# Nanobody substitutions against the EAF3 homolog MRG domain

The target is the MRG domain of the NuA4 complex subunit EAF3 homolog from Drosophila melanogaster.

Target sequence: AKVEVKIKIPDELKHYLTDDWYAVVREHKLLELPAKVTVQQISEQYLAHKKSVKSTSASKEVAINDVLDGIVEYFNVMLGSQLLYKFERTQYADVMQKHPDTPLSELYGSFHLLRLFVRLGSMLSYSALDQQSMQNLLTHVQDFLKFLVKNSSIFFSMSNFINVDPEYVRNAQ

Starting nanobody, numbered sequentially along the chain: QLQLVESGGGLVQAGGSMRLSCAASRNIPFLNVGWHRQAPGKQRELVAKIGLLYIYYADSVKGRFTISRDNTKNTVYLQMNSLKVEDTAVYYCAAEEKSEKKTYWGQGTQVTVSS

Here is the predicted structure of the unmutated complex.
């Protein structure tokens, strides 16, 4: 039997998930791309923050770096297949054509990253990670989510959702 | 600083099996680790990759090769079954630290499949 892995989304961020869904699915808005703050930039800011904290040892910095690399790579691999609403798929196709050599983590931002964390617990329940590695990962993920809460006004803005022209709406349906 | 050491290569008859090992100098349970191969006169190609939450196989090896990791031993394995002469190559282990923009490579291990 699989071990249930739970990643608790902080209450402070939950409304961004519902507002995101409503904006894209019901209001037919899109996040403008490249994002004003990309997943790559958020990752870099978190790492810089952890490096500035005196209690962060060199071994902790290596561990944080490894976790971020894993999460960012998962984001890049899975965004197109798992993190998009139907309405966003036309935009995704256009972006891939326009920016074929750019990692998705350098184009998409905080709202799509938050969607990843909603799915991550269920995905980890099927992983072959040993108990120590899983506990280490979850500790760093929870700390990263706290960082998102602390900086949410910088990373999340509903003004980044834009109206699209009627031709996009017709093509995306 | 990360060092990778491959082992387990050698000579094997077609249809046989072989397991390659890639020992890492530190614990890397969250990094992408891949096996690449380079046959004589060919470019190096990715054969299999194991990441945090996904596994990739090249079409030429799907169903025959299995990548796995044992984080208690800091080791990634490539189990190669139903080997073909075309699998003959030097096999290299690679680990990616994308945040540092670095790829670490092992020295390679020769796999020779005889008919």

All structures and effects on binding described here are computed rather than measured.

## 1. L52K/E97P

With L52K/E97P, predicted binding comes out weaker than for the starting nanobody, which remains the parent sequence. In CDR2, residue 52 trades contact with target G70 for a salt bridge to target D66, while P97 in CDR3 has no stable partner. The pose changes, so the new charge pair may cost the original fit.

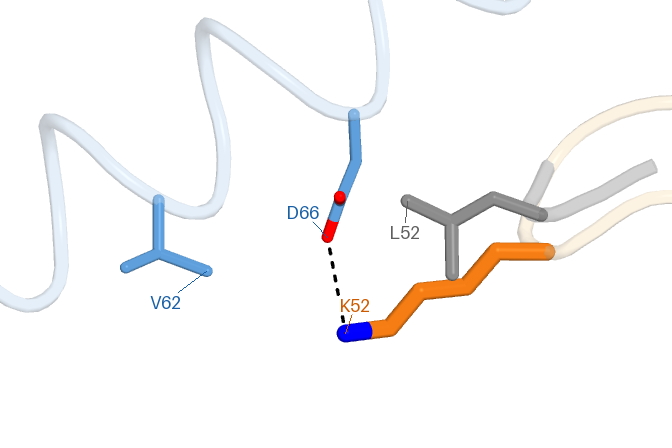
L52K near target V62 and D66, with the old binder overlaid on the new pose (old side chain gray, new orange, target residues blue). In every panel, a dashed line is a polar contact in that particular model; the description keeps to bonds found in a majority of the models.

## 2. L31G/S99T/E100R

Applied to this binder, L31G/S99T/E100R is predicted to be highly beneficial, and the variant becomes the parent sequence. CDR1 sheds a leucine side chain, and the backbones of F30 and G31 now hydrogen-bond to target D66, perhaps because glycine lets the loop settle closer. In CDR3, T99 keeps its bonds to target D69 and reaches target Q40, S43, E44 and L47. R100 rests against target N65, replacing a negative charge near an acidic surface. The individual contributions cannot be separated.

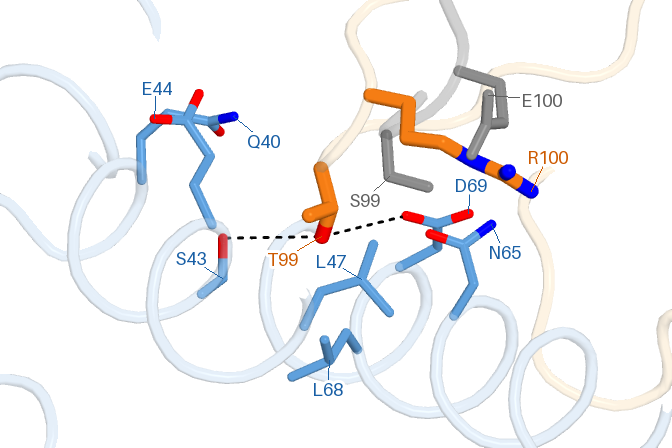
S99T/E100R with target Q40, S43, E44, L47, N65 and D69.

## 3. P29E/K98L

The computed binding call for P29E/K98L is essentially no change, so the parent sequence stays. Binder E29 hydrogen-bonds to target S133 but approaches the acidic target D130. Binder L98 gives up a salt bridge to target E73 while still touching that residue. CDR1 loses its backbone bonds to target D66, possibly offset by new CDR2 contacts with target L120 and M78.

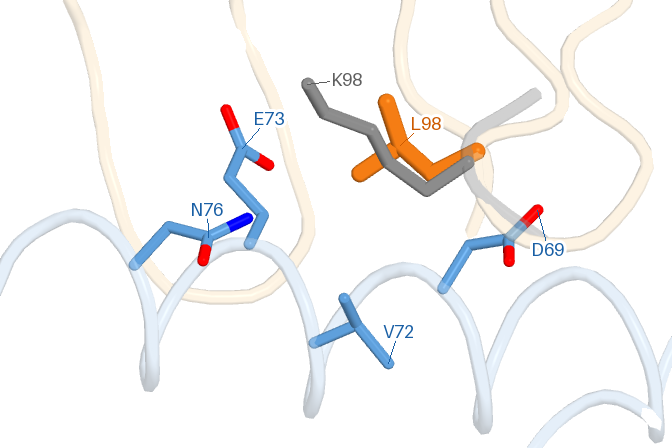
K98L beside target D69, V72, E73 and N76.

## 4. P29E/N32S/Y54K

With P29E/N32S/Y54K, modelled binding is weaker than for the parent sequence. The shorter S32 loses asparagine's bond to the backbone of target D69 and only grazes target E73. Binder K54 retains target V77 but forms no salt bridge with target E73. Thinner contact along this helix may explain the loss.

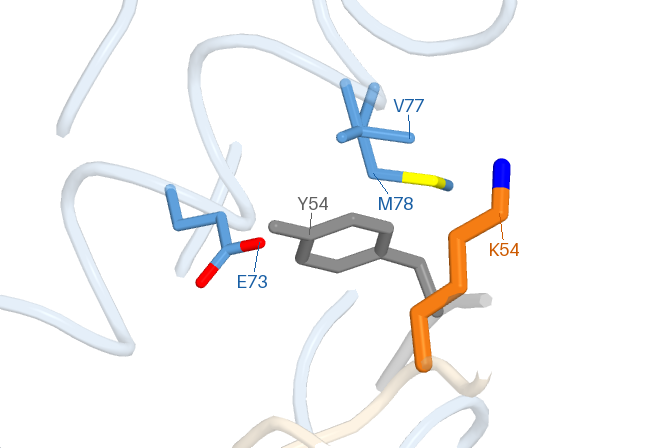
Y54K near target E73, V77 and M78.

## 5. E97S/K101R

E97S/K101R is predicted to be detrimental to binding. Locally, both look attractive: S97 hydrogen-bonds to target N65 and D69, and R101 adds a salt bridge to target E44. However, the CDR1 backbone bonds to target D66 disappear, and the added polar contacts, which compete with water, may not compensate.

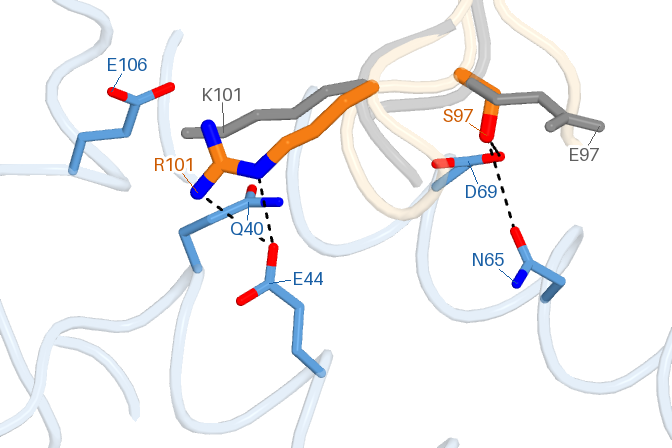
E97S/K101R with target Q40, E44, N65, D69 and E106.

## 6. I28H/T99L

The binding prediction for I28H/T99L is a large loss. Binder H28 touches target D66 as isoleucine did. Binder L99 reaches target L68 and V72 but lacks the hydroxyl that bonded to target S43 and D69, suggesting that a small polar residue suits this spot. CDR1 again loses backbone bonds to target D66.

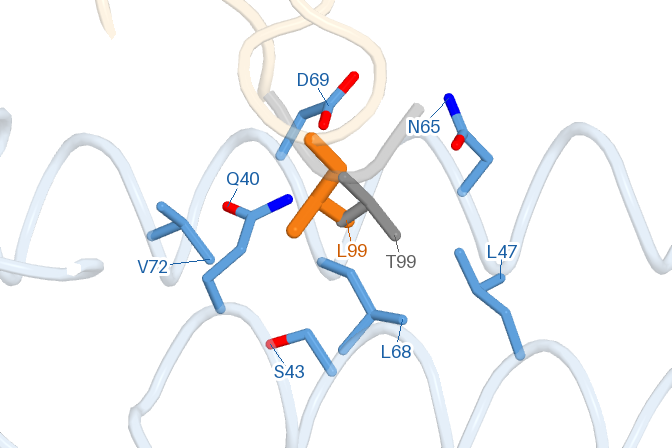
T99L among target Q40, S43, L68, D69 and V72.

## 7. P29H/E96H

With P29H/E96H, computed binding comes out far weaker than for the parent sequence. There, binder P29 only brushes the target and binder E96 sits near the like-charged target E73, so the old contacts do not explain the drop. The variant cannot be placed reliably.

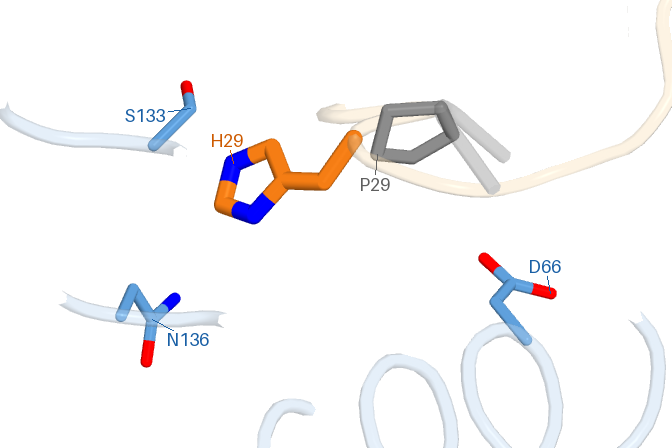
P29H near target D66, S133 and N136.

## 8. P29R/L53I/K101Q

Applied to the parent sequence, P29R/L53I/K101Q is predicted to be strongly detrimental. No dependable binding mode emerges. Glutamine cannot reproduce the salt bridge from binder K101 to target E106, and isoleucine's branching may fit target Y74, M123 and L124 less well than leucine's. Any of the substitutions could be responsible.

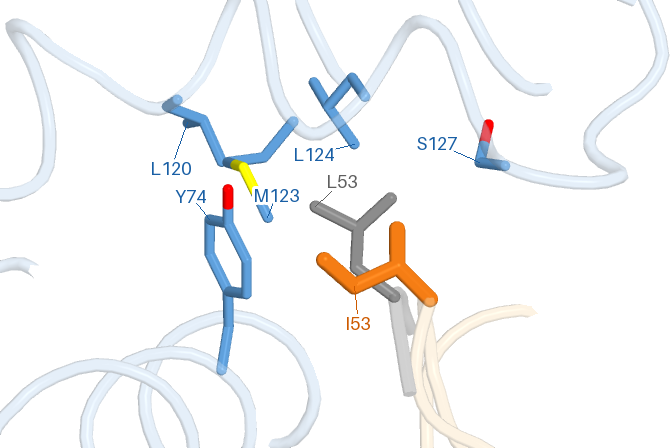
L53I with target Y74, L120, M123, L124 and S127.

## 9. Y54E/R100L

The computed call for Y54E/R100L is a large loss of binding, with the pose left uncertain. Glutamate replaces a ring that lay against target E73 and V77, and leucine replaces the arginine beside target N65. Both make the binder more negative, which plausibly suits this acidic helix poorly.

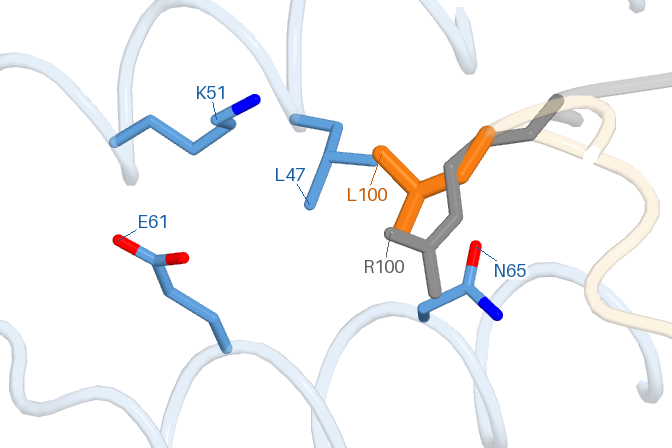
R100L near target L47, K51, E61 and N65.

## 10. F30A/Y54S/E97Y

With F30A/Y54S/E97Y, binding is expected to be far weaker, and the new contacts cannot be trusted. In the parent sequence, F30 nestles among target D66, V67, L129, S133 and L137, while Y54 covers target V77. Shrinking both rings probably removes valuable nonpolar contact, and the role of E97Y is unresolved.

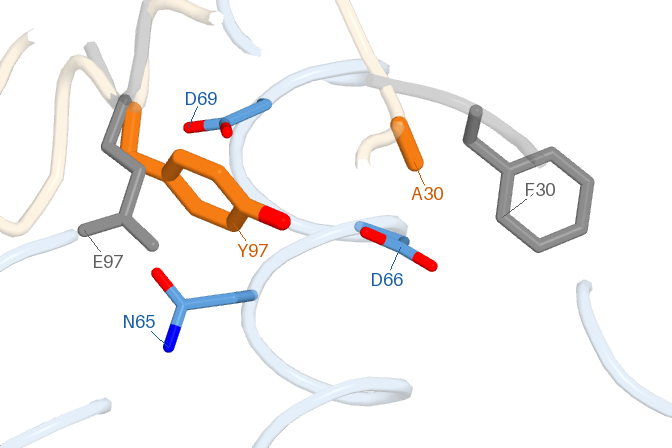
F30A/E97Y near target N65, D66 and D69, with the old binder overlaid on the new pose.

## 11. P29E/L53A/K101R

P29E/L53A/K101R is predicted to be very harmful to binding. Binder A53 still touches target Y74 and L124 but no longer reaches M123. Binder R101 pairs with target E44 instead of E106, and CDR1 loses its backbone bonds to target D66. A bond from binder E29 to target S133 apparently cannot make up the difference.

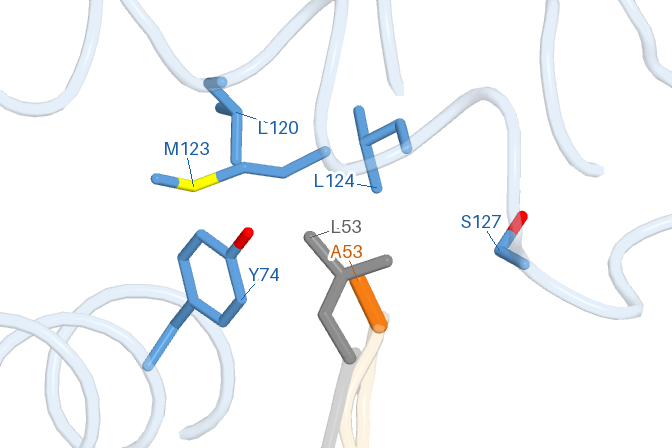
L53A with target Y74, L120, M123, L124 and S127.

## 12. F30K/L53W

The modelled result for F30K/L53W is a large loss of binding, without a well-defined pose. Lysine would bring a charge among target V67, L129 and L137, and tryptophan may be too bulky for the space beside target Y74, M123 and L124.

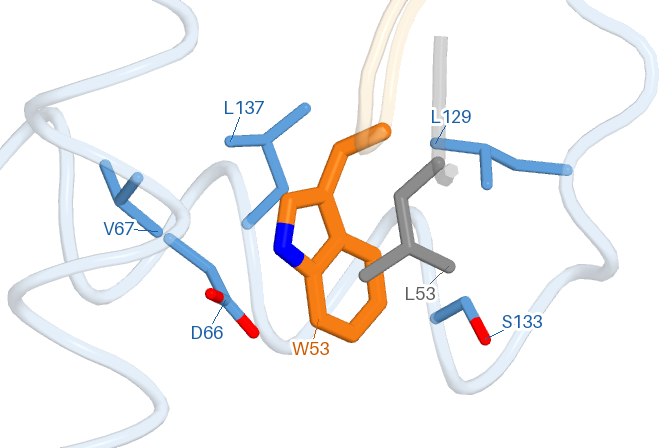
L53W, with the old binder overlaid on the new pose and target D66, V67, L129, S133 and L137 drawn.

## 13. K49R/E97R

With K49R/E97R, predicted binding comes out far weaker than for the parent sequence. Binder R49 preserves the salt bridge to target E73, and R97 forms one to target D66. Meanwhile, CDR1 loses its backbone bonds to that aspartate and its bond to the backbone of target D69. Better charge matching may come at the expense of loop fit.

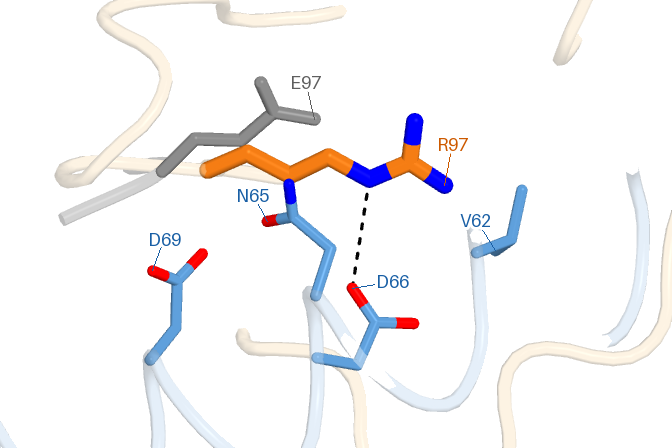
E97R near target V62, N65, D66 and D69.

## 14. P29E/N32P

Applied to this binder, P29E/N32P is predicted to be beneficial, and the variant becomes the parent sequence. Binder E29 hydrogen-bonds to target S133 and N136 and, despite their like charges, to target D66 through its backbone. Binder P32 lies against target D69 and E73. Earlier variants containing P29E brought no gain, so proline at 32 may help shape the loop for these bonds.

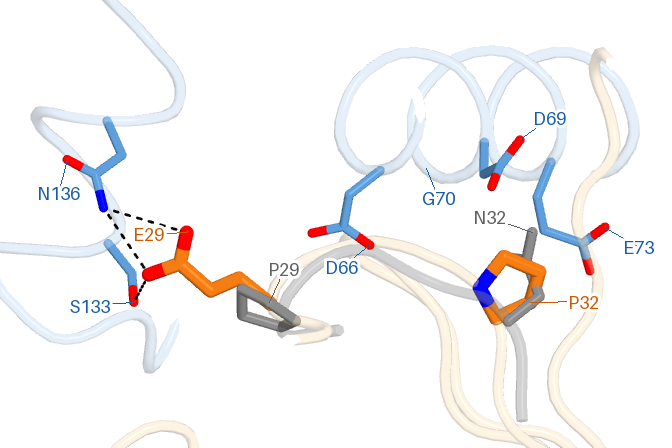
P29E/N32P with target D66, D69, E73, S133 and N136.

## 15. R26W/E97N

The computed binding call for R26W/E97N is a probable loss, and the variant is not kept. Binder W26 maintains contact with target V62, and N97 still bonds to target N65 while removing a like charge near target D69. The cost may lie at binder T99, which loses its backbone bonds to target Q40 and D69.

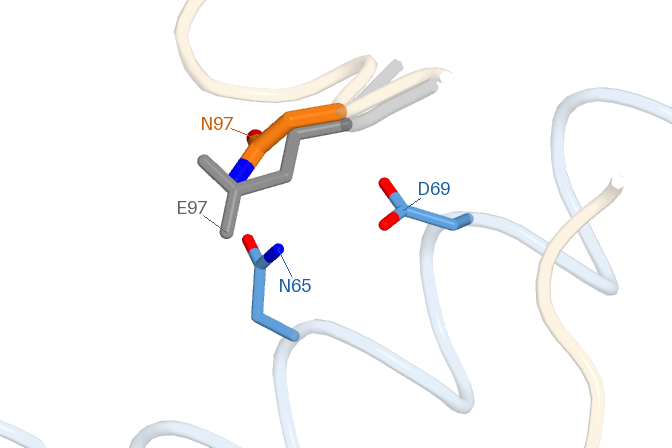
E97N beside target N65 and D69.

## 16. F30V/G31S

With F30V/G31S, modelled binding is far weaker than for the parent sequence, and no reliable complex forms. Valine is probably too short to fill the phenylalanine site around target V67, L129 and L137. Serine may also disfavor the backbone shape that lets binder G31 bond to target D66.

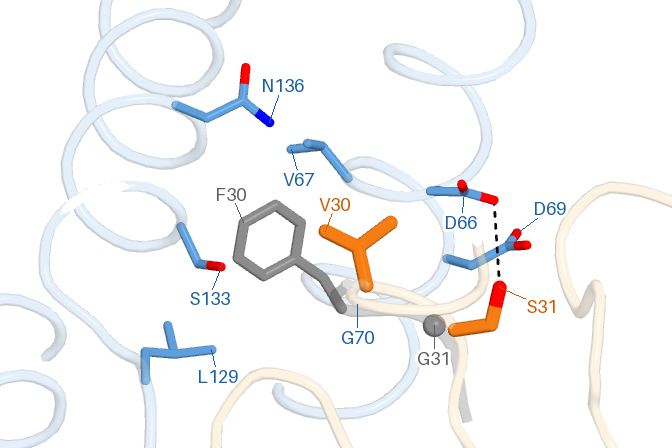
F30V/G31S among target D66, V67, L129, S133 and N136.

## 17. Y54I/K98L

Y54I/K98L is predicted to be slightly beneficial and is carried into the parent sequence. Where tyrosine touched only target V77, I54 also meets target E73, Y74 and M78. Binder L98 loses the salt bridge to target E73 but keeps its backbone bond to target D69 and its contact with target V72 and E73. K98L also appeared in a neutral variant, which hints at a contribution from I54 without isolating it.

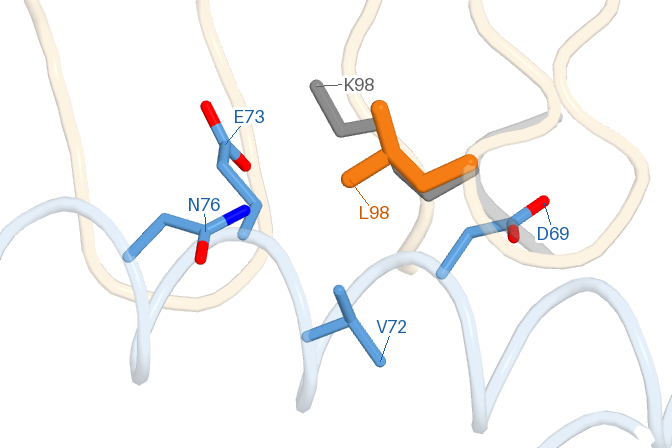
K98L with target D69, V72, E73 and N76.

## 18. I28F/L53G/I54L

The binding prediction for I28F/L53G/I54L is a large loss, and the binder's placement is doubtful. Glycine removes the side chain that met target Y74, M123 and L124, a plausible cause. Reshaping binder I54 or enlarging the lightly engaged binder I28 could also contribute.

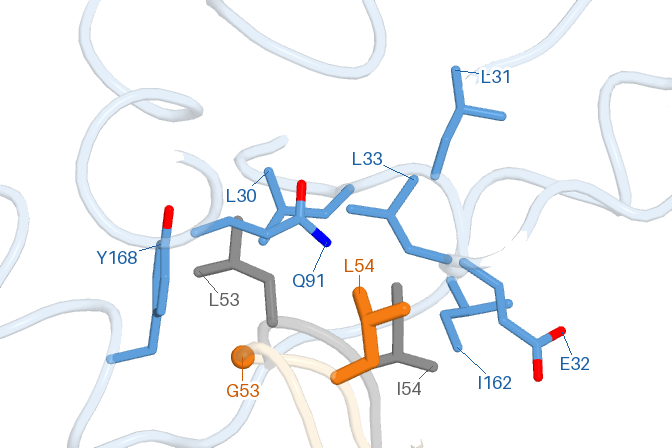
L53G/I54L, with the old binder overlaid on the new pose and target L30, L31, E32, L33, Q91, I162 and Y168 drawn.

## 19. R100Y/K101T

With R100Y/K101T, computed binding comes out far weaker, with no convincing pose. In the parent sequence, R100 lies against target L47 and N65, and K101 touches target Q40 and pairs with target E106. Losing that salt bridge and both positive charges may undermine CDR3 on this acidic surface.

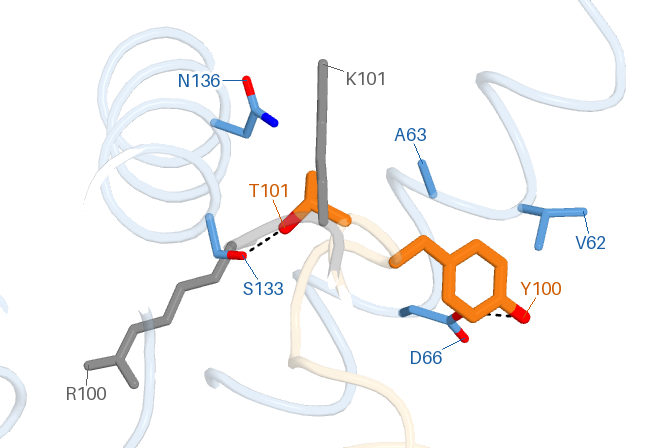
R100Y/K101T, with the old binder overlaid on the new pose and target V62, A63, D66, S133 and N136 drawn.

## Final design

The best design is variant 17, which carries P29E/L31G/N32P/Y54I/K98L/S99T/E100R. It is predicted to bind far better than the starting nanobody, with a confidently modelled interface.

Final sequence: QLQLVESGGGLVQAGGSMRLSCAASRNIEFGPVGWHRQAPGKQRELVAKIGLLIIYYADSVKGRFTISRDNTKNTVYLQMNSLKVEDTAVYYCAAEELTRKKTYWGQGTQVTVSS

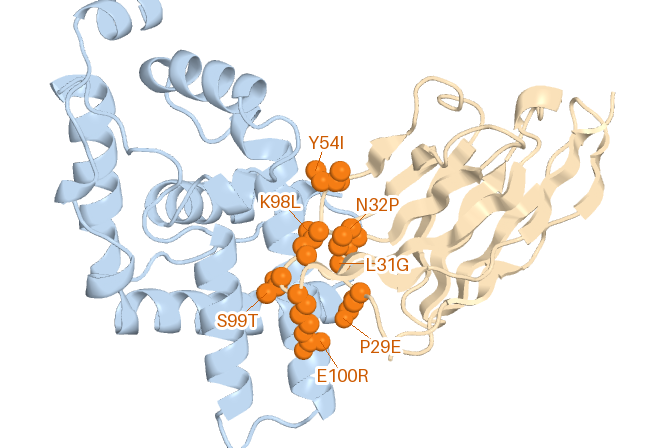
The final complex, with the target pale blue, the binder pale orange and side chains that differ from the start as orange spheres.

## What the target wants from a binder

The predictions favor backbone hydrogen bonds to target D66 and D69, flanked by well-fitting nonpolar side chains. Every variant combines substitutions, so preferences at single positions are inferences.

In CDR1, the favored arrangement is an aromatic F30 against target V67, L129 and L137, followed by glycine at 31 and proline at 32, with E29 bonding to target S133. In CDR2, it is medium-sized aliphatic residues: L52 against target G70, I71 and L137, L53 against target Y74, M123 and L124, and I54 against target V77 and M78. Binder K49 supplies a salt bridge to target E73.

In CDR3, lysine or leucine at 98 can bond through the backbone to target D69. The predictions favor a small polar threonine at 99 near target Q40 and S43, then long basic residues at 100 and 101, the latter pairing with target E106.

They argue against shrinking or charging binder F30, reshaping L53, enlarging T99, placing a charge at 52 or 54, or removing the positive charges at 100 and 101. Extra salt bridges do not ensure a gain, and no variant replacing binder E97 improves predicted binding, even though that glutamate sits near acidic target residues.